# Design review: a nanobody against a cyanobacterial plasmid stabilization protein

The binder covers a helical face of a plasmid stabilization protein from Cyanobacteriota, together with a neighbouring loop and strand. This surface mixes hydrophobic side chains with exposed acids. All structures and binding effects here are model predictions, and experiments could show otherwise.

Target sequence: MNTQYLPSFIKDLKALKSTPVFEPIQALVFAEIPNITKFEDIANLKKLKGYENAYRIRLGDYRIGVVFDG

Starting nanobody: QVQLVESGGGLVQAGGSLRLSCAASRRSFTYYNAAWFRQAPGKEREFVAKINSDGSSTTYGDSVKGRFTISRDNAEYLVYLQMDSLKPEDTAVYYCAAGTVLSRRNFARNYKYWGQGTQVTVSS

In silico complex, binder last:
Amino acid sequence: MNTQYLPSFIKDLKALKSTPVFEPIQALVFAEIPNITKFEDIANLKKLKGYENAYRIRLGDYRIGVVFDG
Amino acid sequence: QVQLVESGGGLVQAGGSLRLSCAASRRSFTYYNAAWFRQAPGKEREFVAKINSDGSSTTYGDSVKGRFTISRDNAEYLVYLQMDSLKPEDTAVYYCAAGTVLSRRNFARNYKYWGQGTQVTVSS
């Protein structure tokens, strides 16, 4: 799966560098999501109401926003 | 970055019980979903059980449902597999796995981190 990352996301991620959640977010967005064949197989994904193609993935107390355009 | 080490394997008679442990090297492990897979000689790696990061959801392979229980202790960075009513068919190397994506599919490729495995042998 092809992935792209907003500059604002990269900035927010860098701000988490000293936290325990930093490495899990990197694993999720840079390793695991790109390796998924079908977007709909992601079980910890929730569609955001009122938005087309917008979703969130929960990781502990953090939520990562994702836009999926097929 | 997360290292997983399985322990608790060994030889046990059919009908017996065994508890496997998976120890993680990092406190970040509490963000990971965990699973057990097993592989018998000459066979593909088989899904056994999975548990989400906070322990609130578990799923089992059909061949072990009702006999095996997965659990976790996030304070100690441990995942367990309690194996009861063991059969010779349960003989395999058991692997602990971890990933942040919780997939509706139970494929090994869905997990980023893997332990080196622990041997379980069930004699008749």

Numbering is sequential along each chain rather than by antibody convention. The binder's CDR1 lies over target Pro20 to Pro24, while CDR3 reaches from the helix to the loop around target Asp41. All mutations are in the binder, and each candidate is built on the current lead, initially the starting nanobody.

## Candidate 1

Once Tyr32Arg, Thr100Asp, Ser103Gln and Arg105Gly are introduced, the predicted interaction weakens sharply. No reliable pose emerges. In the lead, binder Tyr32 hydrogen-bonds to target Glu23, and binder Thr100 lies against target Pro24, Leu28 and Leu59 while bonding to Glu32. An aspartate in that hydrophobic, acid-edged site is one plausible cause.

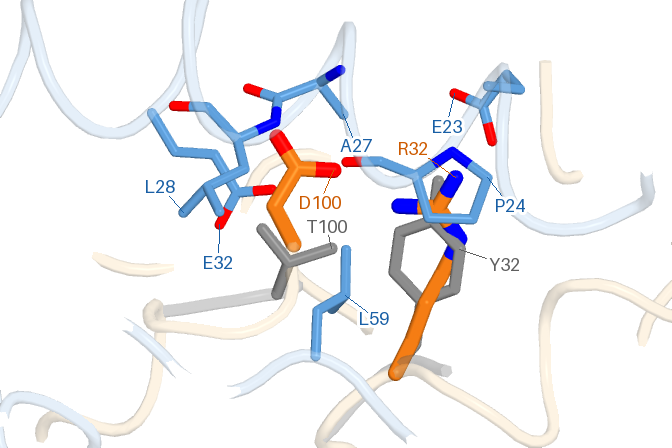
Thr100Asp and Tyr32Arg overlaid on the earlier pose near target Glu23, Leu28 and Glu32, with old side chains gray, new ones orange and target residues blue. These views use one predicted model apiece and draw its polar contacts as dashes; the text goes by what most predictions agree on, which may be fewer bonds.

## Candidate 2

With Thr30Val, Ser53Asp, Thr100Asp and Lys112Asn, the binder is predicted to bind more weakly than the current lead. Its placement is uncertain. Binder positions 30 and 53 have no stable contacts to lose, whereas Lys112 rests on target Ala27, Ala31 and Glu32. The recurring Asp100 is suspect but not isolated.

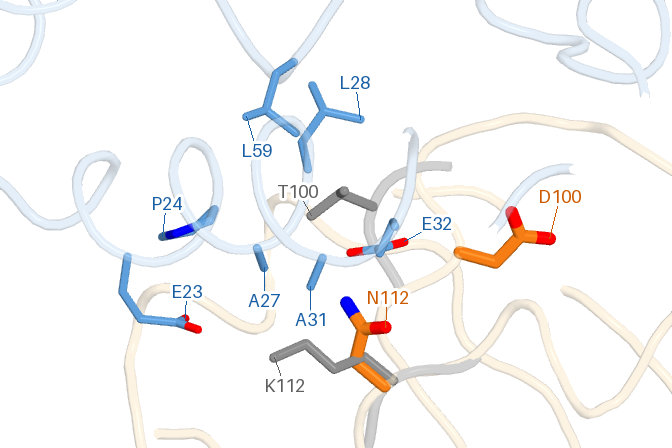
Thr100Asp and Lys112Asn overlaid on the earlier pose near target Leu28, Ala31 and Glu32.

## Candidate 3

Against the current lead, Gly99Asn keeps predicted affinity near baseline. Like the glycine, the asparagine only grazes target Glu32, so this CDR3 position seems to have room for a modest side chain. The lead stays.

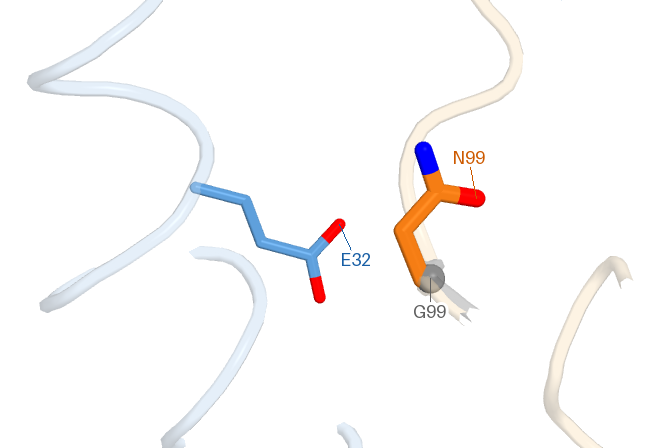
Gly99Asn beside target Glu32.

## Candidate 4

For Tyr31Asn with Leu102Val, predicted binding falls steeply. The complex cannot be modelled reliably. Binder Tyr31 spans target Pro20, Val21, Pro24, Leu59 and Gly60, a largely nonpolar patch that a small amide would probably cover poorly. Binder Leu102 bonds to target Ala43 and Asn44 through its backbone, which valine could also do.

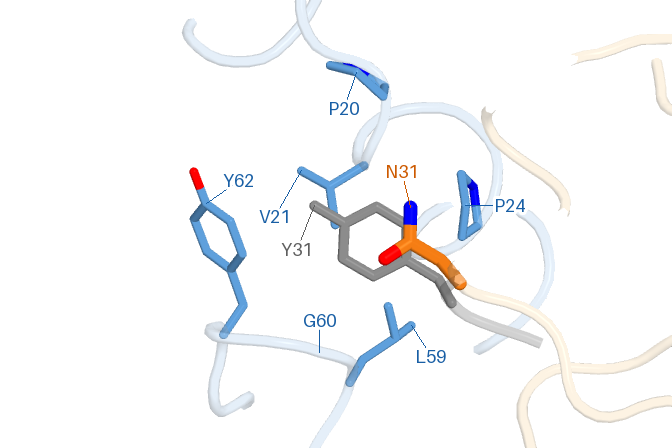
Tyr31Asn near target Pro20, Val21, Pro24 and Leu59.

## Candidate 5

Once Thr100Lys, Val101Met, Ser103Ile and Arg104Leu are in place, the modelled interaction becomes far weaker. No dependable pose remains. Lysine may fit the threonine's site poorly despite nearby target Glu32, and leucine cannot reproduce binder Arg104's side-chain bonds to the backbone of target Glu40 and Ile42.

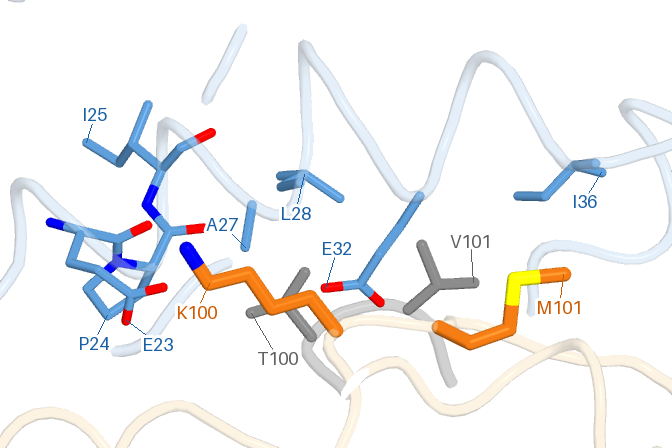
Thr100Lys and Val101Met overlaid on the earlier pose near target Leu28, Glu32 and Ile36.

## Candidate 6

Arg27Met gives a binder predicted to bind about as strongly as the current lead. The arginine leans on target Pro20, while methionine merely brushes it. This CDR1 contact appears dispensable, and the lead is unchanged.

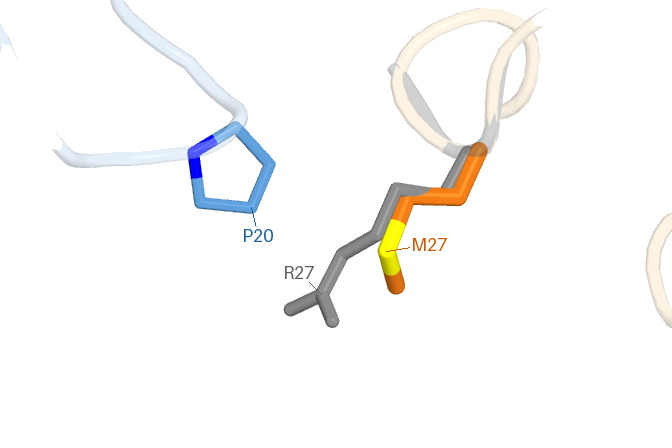
Arg27Met beside target Pro20.

## Candidate 7

Relative to the current lead, Thr100Ile with Lys112Phe leaves predicted affinity about level. Isoleucine loses threonine's side-chain bond to target Glu32 but retains the backbone bonds and nonpolar contacts, suggesting that shape matters more than the hydroxyl. Binder Phe112 trades target Ala27 for Asn35. Neither mutation is kept.

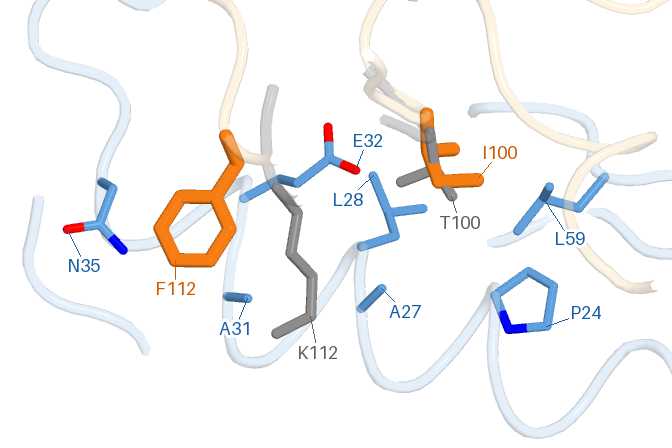
Thr100Ile and Lys112Phe near target Leu28, Ala31, Glu32 and Asn35.

## Candidate 8

For Tyr32Gly with Arg109Ser, the predicted direction is sharply downward. The binder has no convincing placement. Glycine removes the ring that meets target Glu23 and Pro24, and serine is probably too short for arginine's hydrogen bond to target Thr37. Either loss could matter.

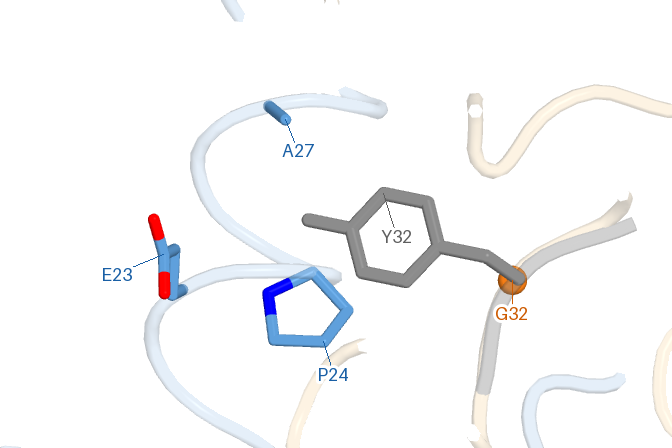
Tyr32Gly near target Glu23, Pro24 and Ala27.

## Candidate 9

Once Gly99Tyr is introduced, the predicted interaction weakens. The pose becomes uncertain. Since asparagine is tolerated here, the likely problem is bulk: a ring may crowd target Glu32 or distort the start of CDR3.

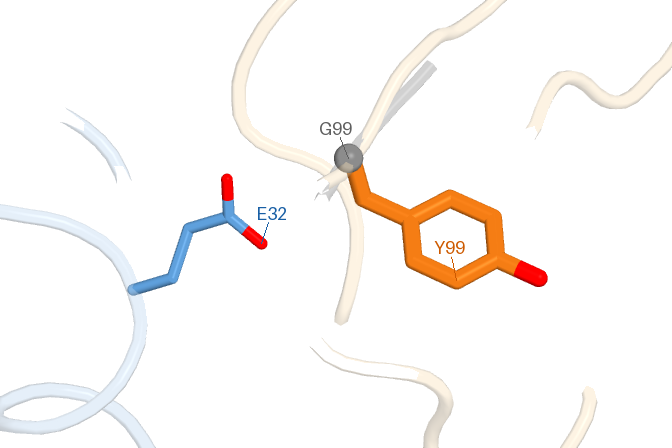
Gly99Tyr beside target Glu32.

## Candidate 10

Carrying Tyr32Phe and Thr100Val, the binder is expected to roughly match the current lead. Both side chains lose their hydroxyl bonds to target acids. Phenylalanine still covers target Pro24 and adds Ala27, valine fills threonine's site, and binder Val2 and Ser28 now bond to target Glu23, perhaps compensating. The lead stands.

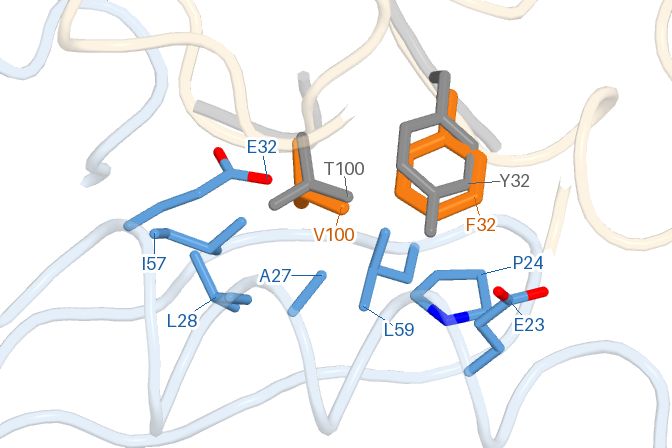
Thr100Val and Tyr32Phe near target Glu23, Pro24, Leu28 and Leu59.

## Candidate 11

With the current lead as baseline, Ser103Met raises predicted affinity. Serine hardly reaches target Asp41 and Ala43, whereas methionine settles against Ile36, Asp41 and Ile42. Burying those isoleucines probably outweighs the hydrogen bonds lost from binder Thr100 to target Asn44 and from binder Arg104 to target Ile42. This becomes the current lead.

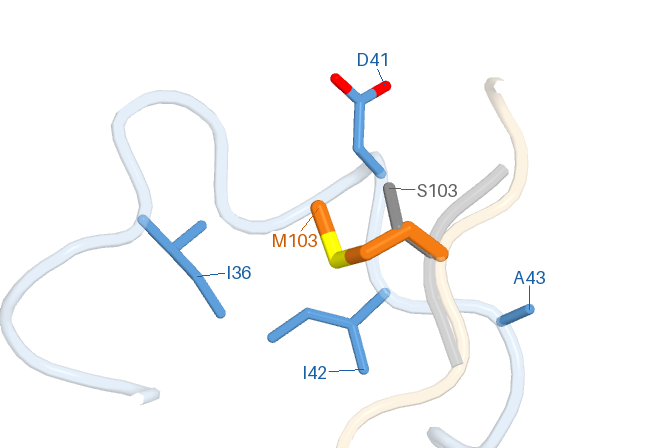
Ser103Met near target Ile36, Asp41 and Ile42.

## Candidate 12

For Tyr31Met with Val101Leu, predicted binding shows no clear movement. Methionine holds target Val21, Pro24 and Leu59 but gives up Pro20 and Gly60. Leucine keeps valine's contacts and extends to target Ile57. A loss and a gain may cancel, and the pair is not retained.

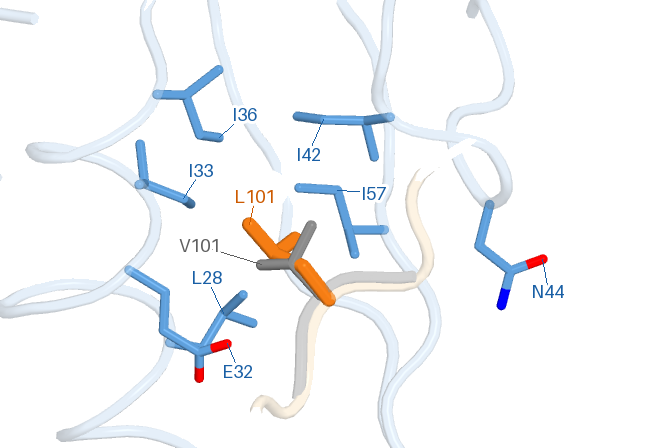
Val101Leu among target Leu28, Ile36, Ile42 and Ile57.

## Candidate 13

Once Val101Leu, Met103Gly, Arg104Ser and Lys112Pro are combined, the computed interaction weakens greatly. Leucine again reaches target Ile57, but glycine abandons Ile36 and Ile42, and serine bonds to Asp41 without reaching Glu40. Binder Arg105 also loses its salt bridge with target Asp41. The looser hold on this loop is a likely cause.

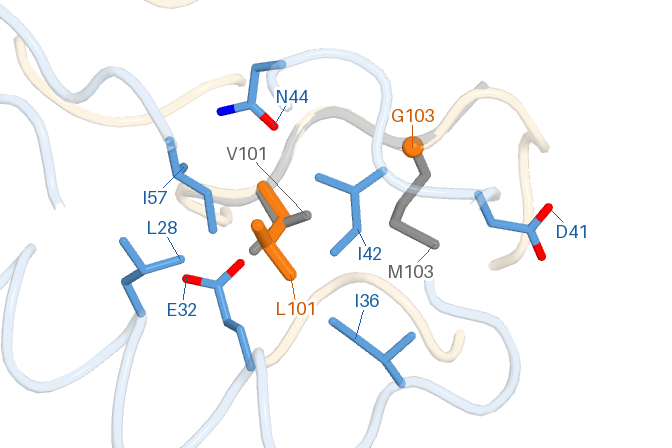
Val101Leu and Met103Gly near target Ile36, Asp41, Ile42 and Ile57.

## Candidate 14

With Val101Leu and Leu102Val, the binder is predicted to bind more strongly than the current lead. Leucine exchanges target Ile36 for Ile57, plausibly filling the hydrophobic pocket better, while valine preserves the backbone bonds to target Ala43 and Asn44. Neither is tested alone, and both enter the new lead. Valine's acceptance here points to Tyr31Asn as the trouble in candidate 4.

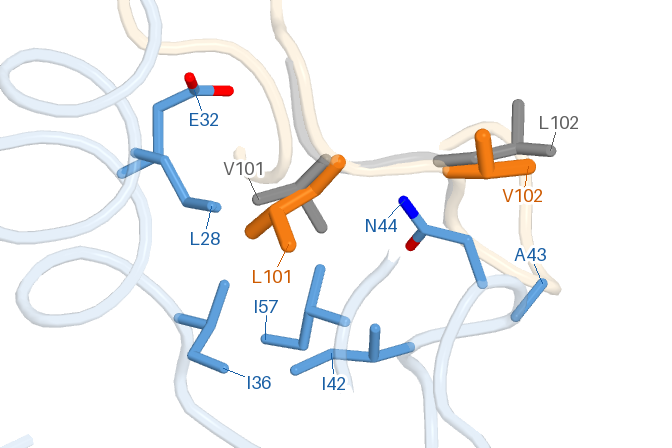
Val101Leu and Leu102Val near target Leu28, Ala43, Asn44 and Ile57.

## Candidate 15

Compared with the current lead, Tyr31Phe with Thr100Phe greatly lowers predicted affinity. No trustworthy pose results. The first mutation removes only a hydroxyl, so the likelier cause is a ring forced into threonine's compact site between target Pro24, Glu32 and Leu59.

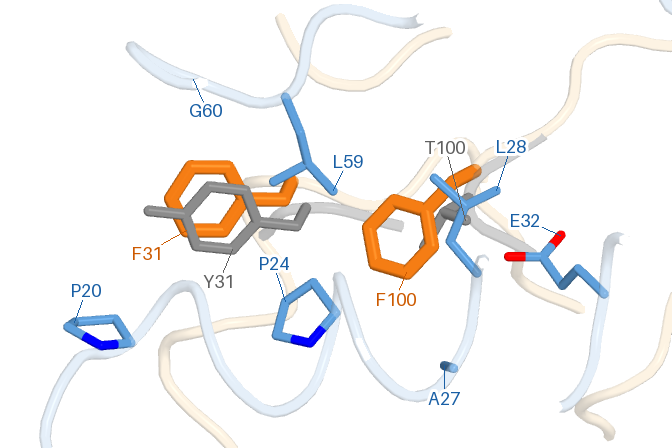
Thr100Phe and Tyr31Phe near target Pro20, Pro24, Glu32 and Leu59.

## Candidate 16

For Thr100Asn with Arg104Gly, predicted binding drops a long way. The binding geometry is unresolved. Asparagine lacks the beta-branched shape shared by threonine, valine and isoleucine, and glycine removes the side chain lying across target Asp41 and Ala43. Their effects cannot be separated.

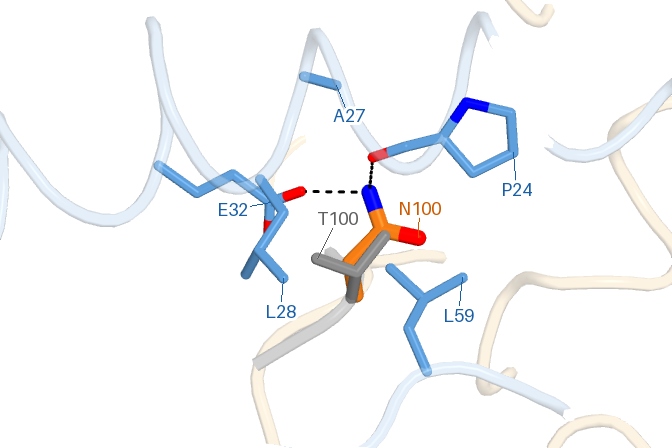
Thr100Asn near target Pro24, Leu28, Glu32 and Leu59.

## Candidate 17

Once Arg104Pro and Lys112Ala are introduced, the modelled interaction is much weaker. Proline still touches target Asp41 but loses the bonds to Glu40 and Asp41, having neither arginine's side chain nor a backbone NH. Alanine trades target Ala31 and Asn35 for Glu32, and binder Leu101 slips off target Ile57. The broken loop pairing probably matters most.

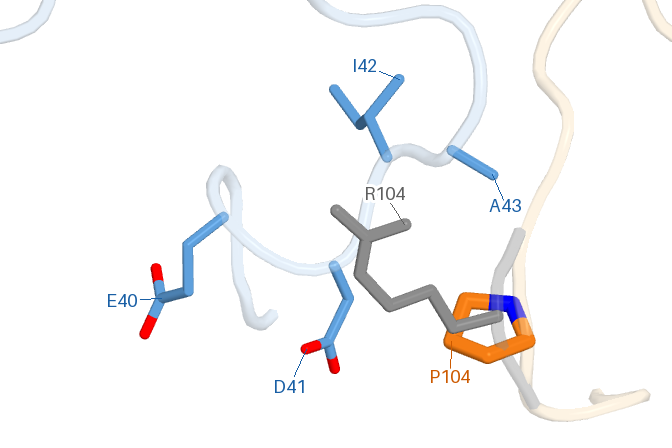
Arg104Pro beside target Glu40, Asp41 and Ala43.

## Candidate 18

With Ala34Pro, Ser53Asp, Gly99Asn and Lys112Asn, the binder is expected to bind more strongly than the current lead. Binder Asp53 gives CDR2 a salt bridge to target Arg58, where serine has no stable contact. Both asparagines rest against target Glu32, and binder Pro34 stays off the interface. The salt bridge is an attractive explanation, but no mutation is isolated on this lead. All are carried forward.

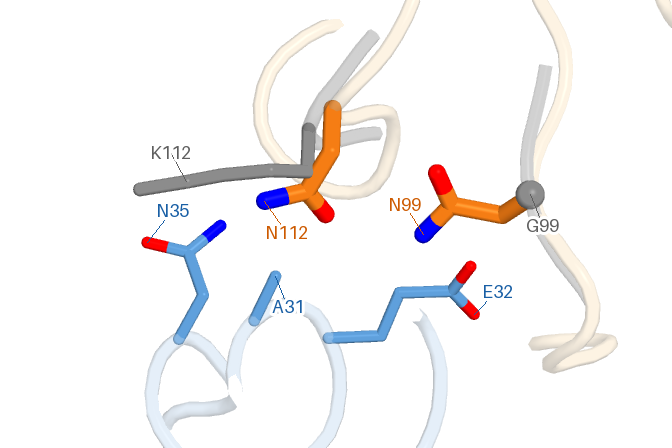
Lys112Asn and Gly99Asn near target Ala31, Glu32 and Asn35.

## The final design and the target's preferences

Candidate 18 is the best overall, with a confidently modelled interface and far stronger predicted binding than the start. It carries Ala34Pro, Ser53Asp, Gly99Asn, Val101Leu, Leu102Val, Ser103Met and Lys112Asn.

Final sequence: QVQLVESGGGLVQAGGSLRLSCAASRRSFTYYNPAWFRQAPGKEREFVAKINDDGSSTTYGDSVKGRFTISRDNAEYLVYLQMDSLKPEDTAVYYCAANTLVMRRNFARNYNYWGQGTQVTVSS

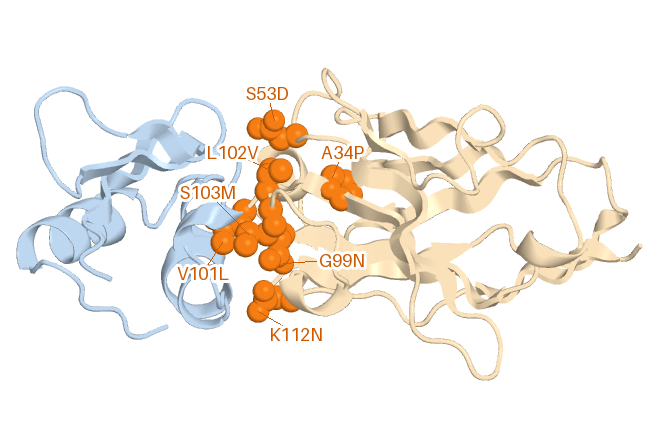
The final complex, with the target pale blue, the binder pale orange and side chains that differ from the start as orange spheres.

The predictions favor an interface carried by binder positions 100 to 104. Position 100 suits a beta-branched residue, leucine at 101 reaches target Leu28 and Ile57, and methionine at 103 covers target Ile36 and Ile42. Valine at 102 and arginine at 104 pair with the target loop's backbone.

In CDR1, they favor a large side chain with nonpolar surface at 31 and an aromatic ring at 32, over target Pro24. An acid at 53 complements target Arg58, while positions 27 and 112 appear permissive.

The predictions argue against a bulky ring at 99 and, on evidence from combined mutations only, against charged, amide or aromatic residues at 100, small residues at 31, 32 or 103, and replacing Arg104.